# Shaping a nanobody against an integron-associated protein domain

The target is an integron-associated effector binding domain protein from candidate-phyla bacteria.

Target sequence: MKNIISGLFVRTTNENNKASEDLGNLWGEFIQKDLKSEFGENIVSPLVYVVYTNYENDFKKGDYDVYLGFKVKEKTSDFPSIFVEEEKFQIFEFDYNSVEDIAEAWKKIWAMTDLPRKYSFDLEEYDFENKKFKIYISLK

Starting nanobody: QVQLVESGGGLVQAGGSLRLSCAASGFTGVFIGAAWYRQAPGKEREWVAAISYIGGNTKYADSVKGRFTISRDNAKNTVYLQMNSLKPEDTAVYYCYVLGVDSYWGQGTQVTVSA

This is the structural model for those sequences.
Amino acid sequence: MKNIISGLFVRTTNENNKASEDLGNLWGEFIQKDLKSEFGENIVSPLVYVVYTNYENDFKKGDYDVYLGFKVKEKTSDFPSIFVEEEKFQIFEFDYNSVEDIAEAWKKIWAMTDLPRKYSFDLEEYDFENKKFKIYISLK
Amino acid sequence: QVQLVESGGGLVQAGGSLRLSCAASGFTGVFIGAAWYRQAPGKEREWVAAISYIGGNTKYADSVKGRFTISRDNAKNTVYLQMNSLKPEDTAVYYCYVLGVDSYWGQGTQVTVSA
């Protein structure tokens, strides 16, 4: 199955808390635009994805790209899309009860100083029906 | 089955205020955001305000910025639209929209603003 994520796009950075503002705006736009209706039957599953890629450096410095959307059968010209290549991932699973759980999950991952992160693709995969999410970390 | 019930509409004089409510029931998952849309007679439905439950971010159409406030009460699964400084051009049917596993729409509530 193809791993195409289509939706919304922003380029941001963790420096000076810019990402907090930009990702908040991205999620607001996601609600405003009703992408589920826009993509219709092109959506492969009900899961929502955030894709982090094209890092200049690491999580501390530099810019990176963010895609927020759905896994789709086919790319469309109307929306940003990213093909997520096959990677070696370490997968972390979490219960989702509130937005704080997302921040705590990343805090745990960032504290893993021995994690050999590749910074090619990192993903959040949300299963809101079952109140769970996964974080995929690409490894060297 | 998910149901959205809007309330709080009615007739108000220009310059007045109304608070719309949208109560969600019959769901077992998590909603990730909500919005209000409105439709005046003879016009297309237009977006008014949105709130993301994940970013905590709110967004507004330019025509309502500074006058309307969207908010939520997670404990009650309810979304609100506080409408202040109402103008006759705000007259419309207001629709609640909630995004979870699917998109859900309410049946609408009438807001009429008299001069």
């Amino acid at each position: 199955m193809k791993n195409i994520i289509s939706g919304l796009f922003v380029r941001t950075t963790n420096e000076n808390n810019k990402a907090s503002e930009d990702l908040g705006n991205l999620w607001g736009e996601f609600i405003q635009k009703d992408l589920k209706s826009e993509f219709g039957e092109n959506i492969v599953s009900p899961l929502v994805y955030v894709v982090y890629t094209n890092y200049e450096n690491d999580f501390k410095k530099g810019d990176y790209d963010v895609y927020l959307g759905f896994k789709v059968k086919e790319k469309t010209s109307d929306f940003p899309s990213i093909f997520v290549e096959e990677e070696k991932f370490q997968i972390f699973e979490f219960d989702y009860n509130s937005v704080e759980d997302i921040a705590e999950a990343w805090k745990k991952i960032w504290a893993m100083t021995d994690l050999p992160r590749k910074y090619s693709f990192d993903l959040e995969e949300y299963d809101f029906e079952n109140k769970k999410f996964k974080i995929y970390i690409s490894l060297k | 089955q998910v149901q959205l019930v809007e309330s709080g509409g009615g007739l108000v004089q220009a310059g007045g205020s109304l608070r719309l409510s949208c109560a969600a029931s019959g769901f077992t998952g998590v909603f990730i955001g909500a919005a209000w849309y409105r439709q005046a007679p003879g016009k297309e439905r237009e977006w008014v305000a949105a709130i993301s439950y994940i970013g905590g971010n709110t967004k507004y159409a330019d025509s309502v910025k500074g006058r309307f406030t969207i908010s939520r009460d997670n404990a009650k699964n309810t979304v609100y639209l506080q409408m202040n400084s109402l103008k006759p051009e705000d007259t419309a049917v207001y629709y609640c929209y909630v995004l979870g596993v699917d998109s859900y729409w309410g049946q609408g509530t009438q807001v009429t603003v008299s001069a």

The site includes a helical stretch bearing the target's W27, G28, F30, I31 and Q32, followed by D34 and K36. Alongside lie the Y96–V99 loop, I102, Y126 and the F128–K131 segment. Both chains are numbered sequentially, without an antibody numbering scheme.

All structures and shifts in binding here come from computation, and none has been checked experimentally. Each candidate changes the nanobody and is compared with the reference, the best design up to that point.

## 1. What do G33->N and S52->I do together?

Predicted binding is much weaker, and the reference stays. The nanobody's G33 (CDR1) only grazes the target's I31, while its S52 (CDR2) rests against W27. The candidate has no reliable pose. Crowding by the larger side chains is plausible, but neither can be singled out.

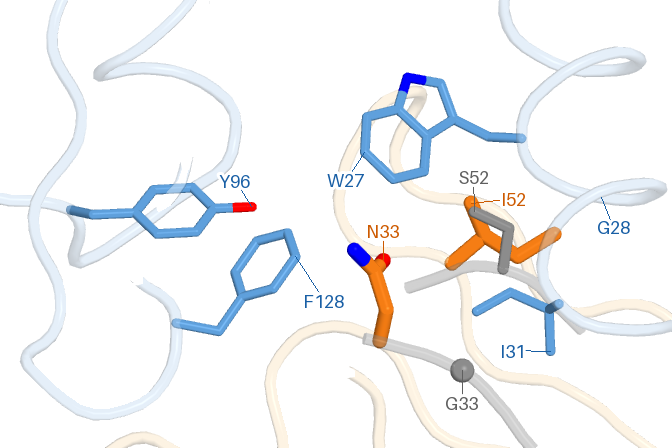
S52->I and G33->N near the target's W27 and I31, with old side chains gray, new ones orange and target residues blue. In every panel, a dashed line is a polar contact in that particular model; the text counts only contacts that most of the models share.

## 2. How does G29->V with N57->Y fare?

This pair weakens predicted binding and is dropped. G29 in CDR1 skims the target's F128, E129 and K131; N57 in CDR2 touches G24 and hydrogen-bonds to N25. With no dependable pose for the candidate, the cause remains open.

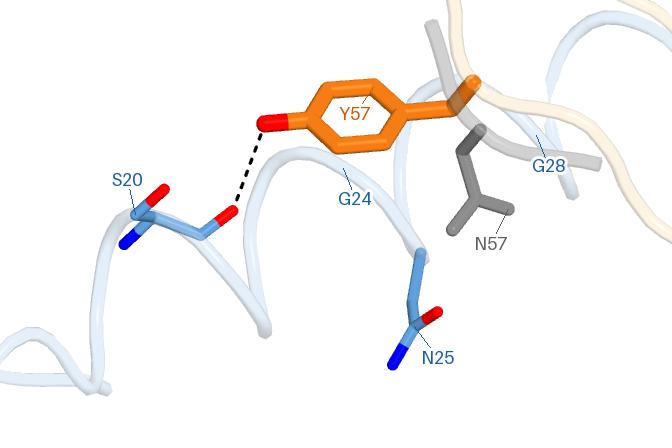
N57->Y beside the target's G24, N25 and G28.

## 3. What follows from I54->V and N57->S?

Predicted binding is stronger, making this the reference. In CDR2, valine keeps isoleucine's contacts with the target's W27 and F128. Serine trades the hydrogen bond with N25 for one to the G24 backbone. The nanobody's I32 also reaches W27, and its A50 reaches I31. The smaller pair may let the surfaces settle closer.

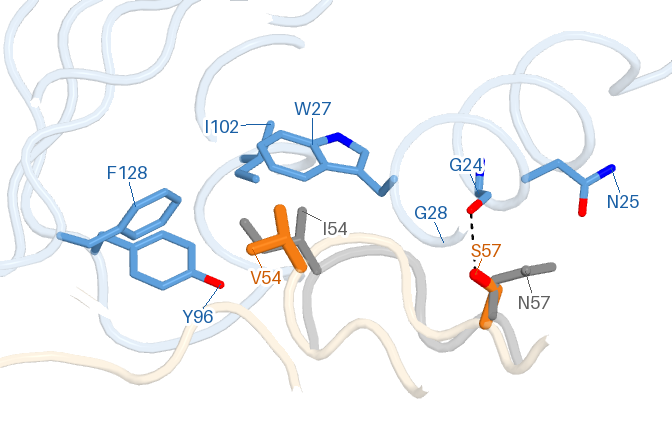
I54->V and N57->S with the target's G24, N25, W27 and F128.

## 4. What happens with V101->A and S103->E in CDR3?

The candidate is set aside, with weaker predicted binding. Alanine retains valine's backbone hydrogen bond to the target's K36 and its contact with E129. Glutamate bonds to S37, but replaces serine's hydrogen bond to D34 with a nearby like charge. Repulsion is a likely cost, though the changes are not tested separately.

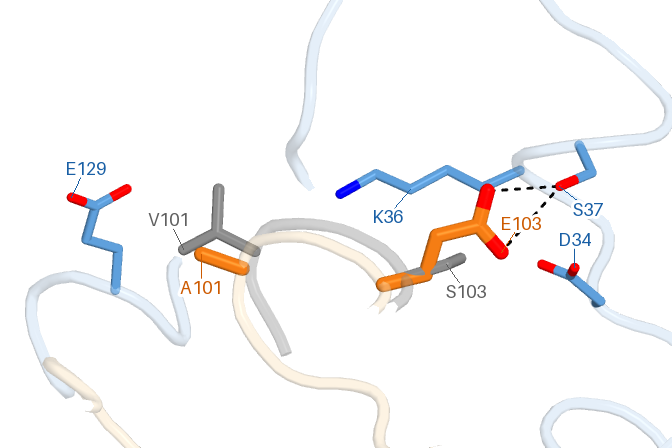
V101->A and S103->E near the target's D34, K36, S37 and E129.

## 5. What is the effect of A50->L?

Predicted binding becomes much stronger, and the change is kept. Alanine in CDR2 touches the target's I31 and Q32; leucine also reaches G28, probably filling space that glycine leaves open on the helix. The nanobody's Y97 gains packing and a backbone hydrogen bond at I31, and its D102 forms a salt bridge with K36. Its Y37 and S57 lose hydrogen bonds, and S52 loses its packing against W27.

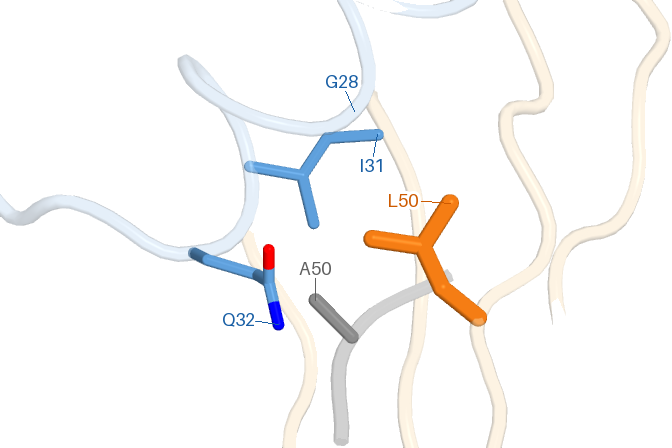
A50->L against the target's G28, I31 and Q32.

## 6. Where do G33->V and S52->F lead?

They lead to far weaker predicted binding and are discarded. Both original residues lightly touch the target's I31, and S52 also brushes W27. No trustworthy pose emerges. Such light contact need not mean there is room for bulk.

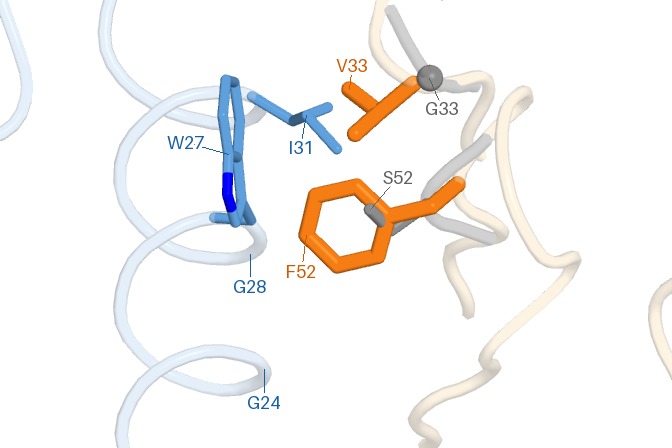
S52->F and G33->V, laid onto the earlier design's pose, near the target's W27 and I31.

## 7. How does G55->E compare?

Predicted binding is stronger, so glutamate joins the reference. The CDR2 glycine hardly meets the target's W27 and V99, whereas glutamate lies against W27, although the nanobody's I32 loses contact with I31. No salt bridge appears, suggesting that covering the tryptophan matters more than charge.

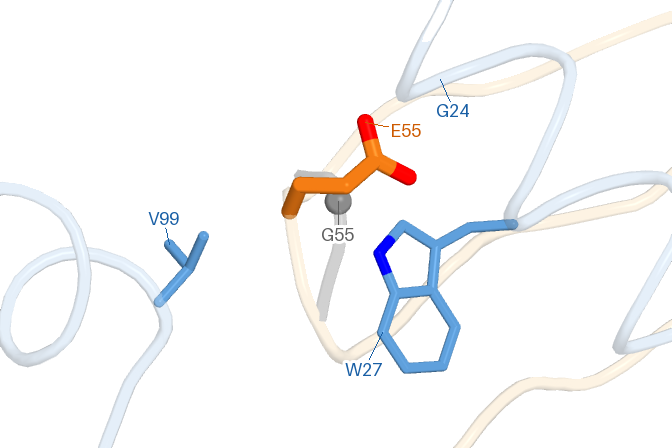
G55->E near the target's W27 and V99.

## 8. What about E55->T?

Predicted binding is essentially unchanged, and glutamate stays. Threonine also leans on the target's W27, while the nanobody's V54 loses a contact with Y126. A neutral residue doing as well supports the inference that this position mainly supplies packing.

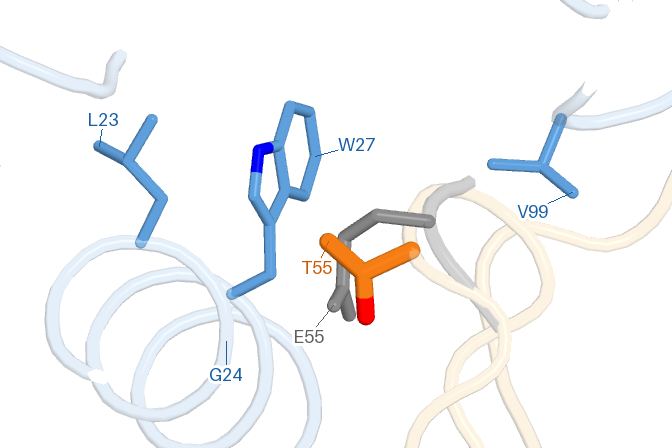
E55->T near the target's W27 and V99.

## 9. What comes of V30->Y with I51->K?

Stronger predicted binding carries both changes forward. Tyrosine in CDR1 keeps valine's contact with the target's Y96 and its backbone hydrogen bond to F128, and now packs against N97 and F128 instead of K131. Position 51 in CDR2 only grazes I31 with either residue.

The nanobody's V54 gains a backbone hydrogen bond to Y96, L50 gains contact with I31, and I32 shifts from W27 and F30 to I31. Tyrosine's ring suits the aromatic neighbors, but its contribution cannot be separated from lysine's.

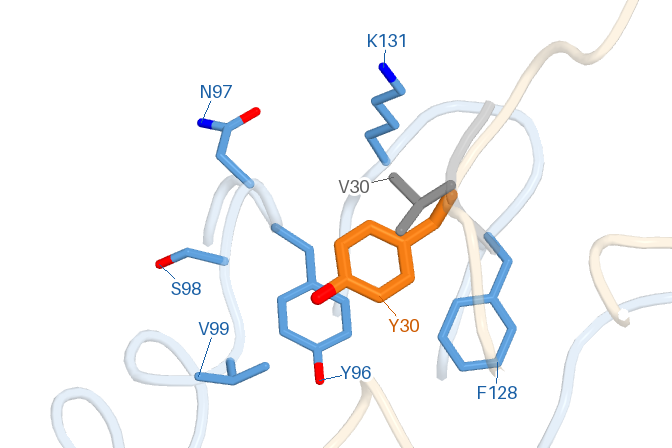
V30->Y among the target's Y96, N97, F128 and K131.

## 10. How do S52->F and Y53->W perform in CDR2?

Predicted binding is far weaker, so neither is kept. S52 sits at the edge of the target's W27, I31 and V99, and Y53 skims Y96 and V99. The enlarged pair yields no reliable pose, perhaps because it crowds the site.

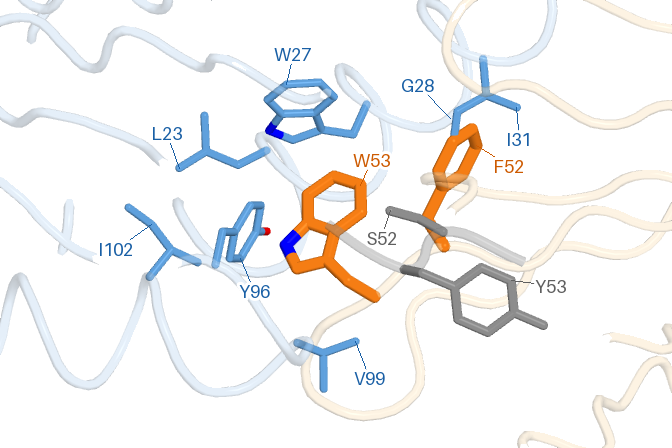
S52->F and Y53->W, laid onto the earlier design's pose, near the target's W27, I31, Y96 and V99.

## 11. What does Y53->I do?

It makes predicted binding much weaker, and tyrosine stays. Unlike tyrosine, isoleucine packs against the target's W27, Y96, I102, Y126 and F128. Meanwhile the nanobody's Y30 loses packing with F128, I32 with I31, and W47 with Q32, though other contacts form. Engaging this hydrophobic patch may shift the whole nanobody unfavorably.

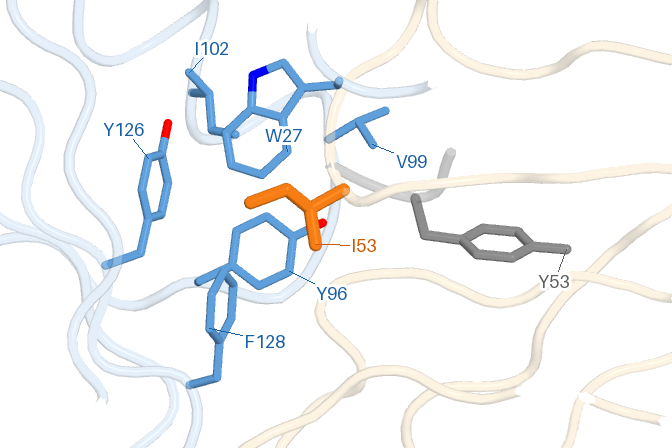
Y53->I among the target's W27, Y96, I102, Y126 and F128.

## 12. Does L99->M make a difference?

Predicted binding hardly moves, and the reference keeps leucine. Both CDR3 side chains cover the target's F30 and I31, as suits hydrophobic residues of similar size. The nanobody's S103 loses its hydrogen bond to D34 without evident cost.

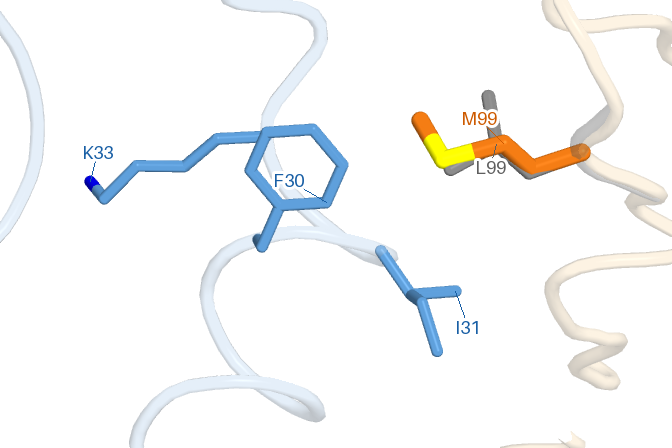
L99->M against the target's F30 and I31.

## 13. How does G29->D turn out?

Predicted binding is about the same, so glycine remains. Like glycine, aspartate only brushes the target's F128, E129 and K131, forming no salt bridge with the lysine. The nanobody's V101 loses its backbone hydrogen bond to K36.

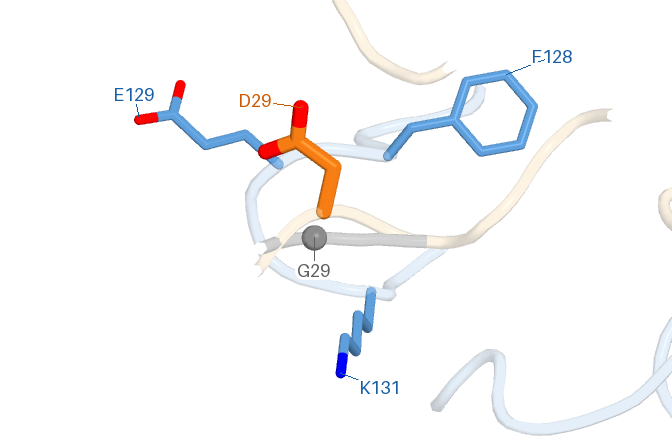
G29->D near the target's F128, E129 and K131.

## 14. What results from G33->A?

Predicted binding is much weaker, and glycine is retained. The added methyl presses on the target's I31, while the nanobody's I32 and Y97 lose their packing there and L50 loses G28. Even this small group seems to wedge the surfaces apart, consistent with the paired candidates carrying asparagine or valine here.

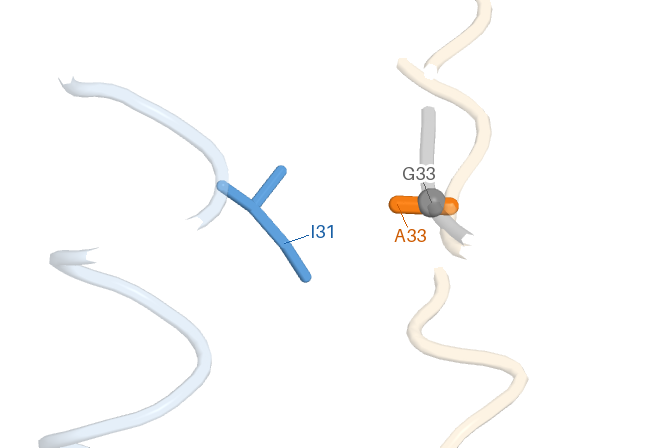
G33->A beside the target's I31.

## 15. What does D102->G bring?

Predicted binding stays roughly level, and aspartate is kept. The CDR3 salt bridge to the target's K36 disappears, and glycine makes no lasting contact. The bridge apparently adds little, as is common for charge pairs exposed to water.

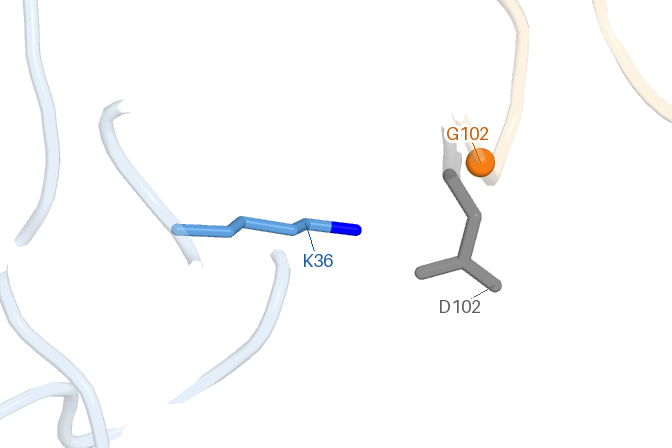
D102->G near the target's K36.

## What does this target want from a binder?

The best design is candidate 9, carrying V30->Y, A50->L, I51->K, I54->V, G55->E and N57->S. Its modelled interface is confident, and its predicted binding is much stronger than the starting nanobody's.

Final sequence: QVQLVESGGGLVQAGGSLRLSCAASGFTGYFIGAAWYRQAPGKEREWVALKSYVEGSTKYADSVKGRFTISRDNAKNTVYLQMNSLKPEDTAVYYCYVLGVDSYWGQGTQVTVSA

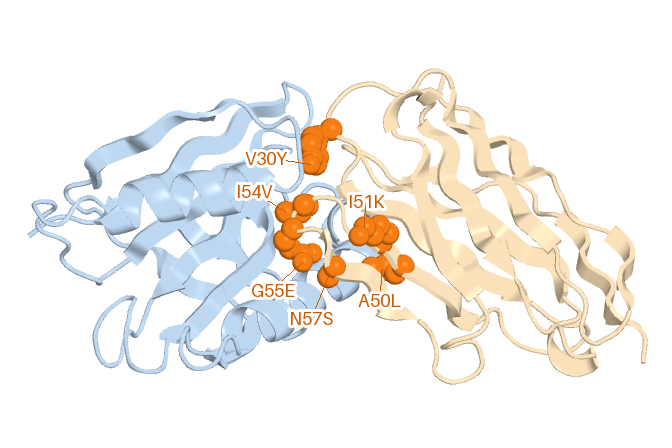
The final complex, with the target pale blue, the nanobody pale orange and side chains that differ from the start as orange spheres.

The predictions favor close hydrophobic packing along the target's helix: leucine at nanobody position 50 over G28, I31 and Q32, supported by the nanobody's W47, I32 and Y97, with leucine or methionine at 99. The target's W27 suits valine at 54 and a packing side chain, glutamate or threonine, at 55. The nanobody's Y30 covers the target's Y96 and F128, though it was only tested alongside K51.

In CDR3, the predictions tolerate losing the salt bridge from position 102, but suggest avoiding a negative charge at 103, beside the target's D34. They favor keeping glycine at 33 and tyrosine at 53. Bulk at 52 also looks risky, although it was never tried alone.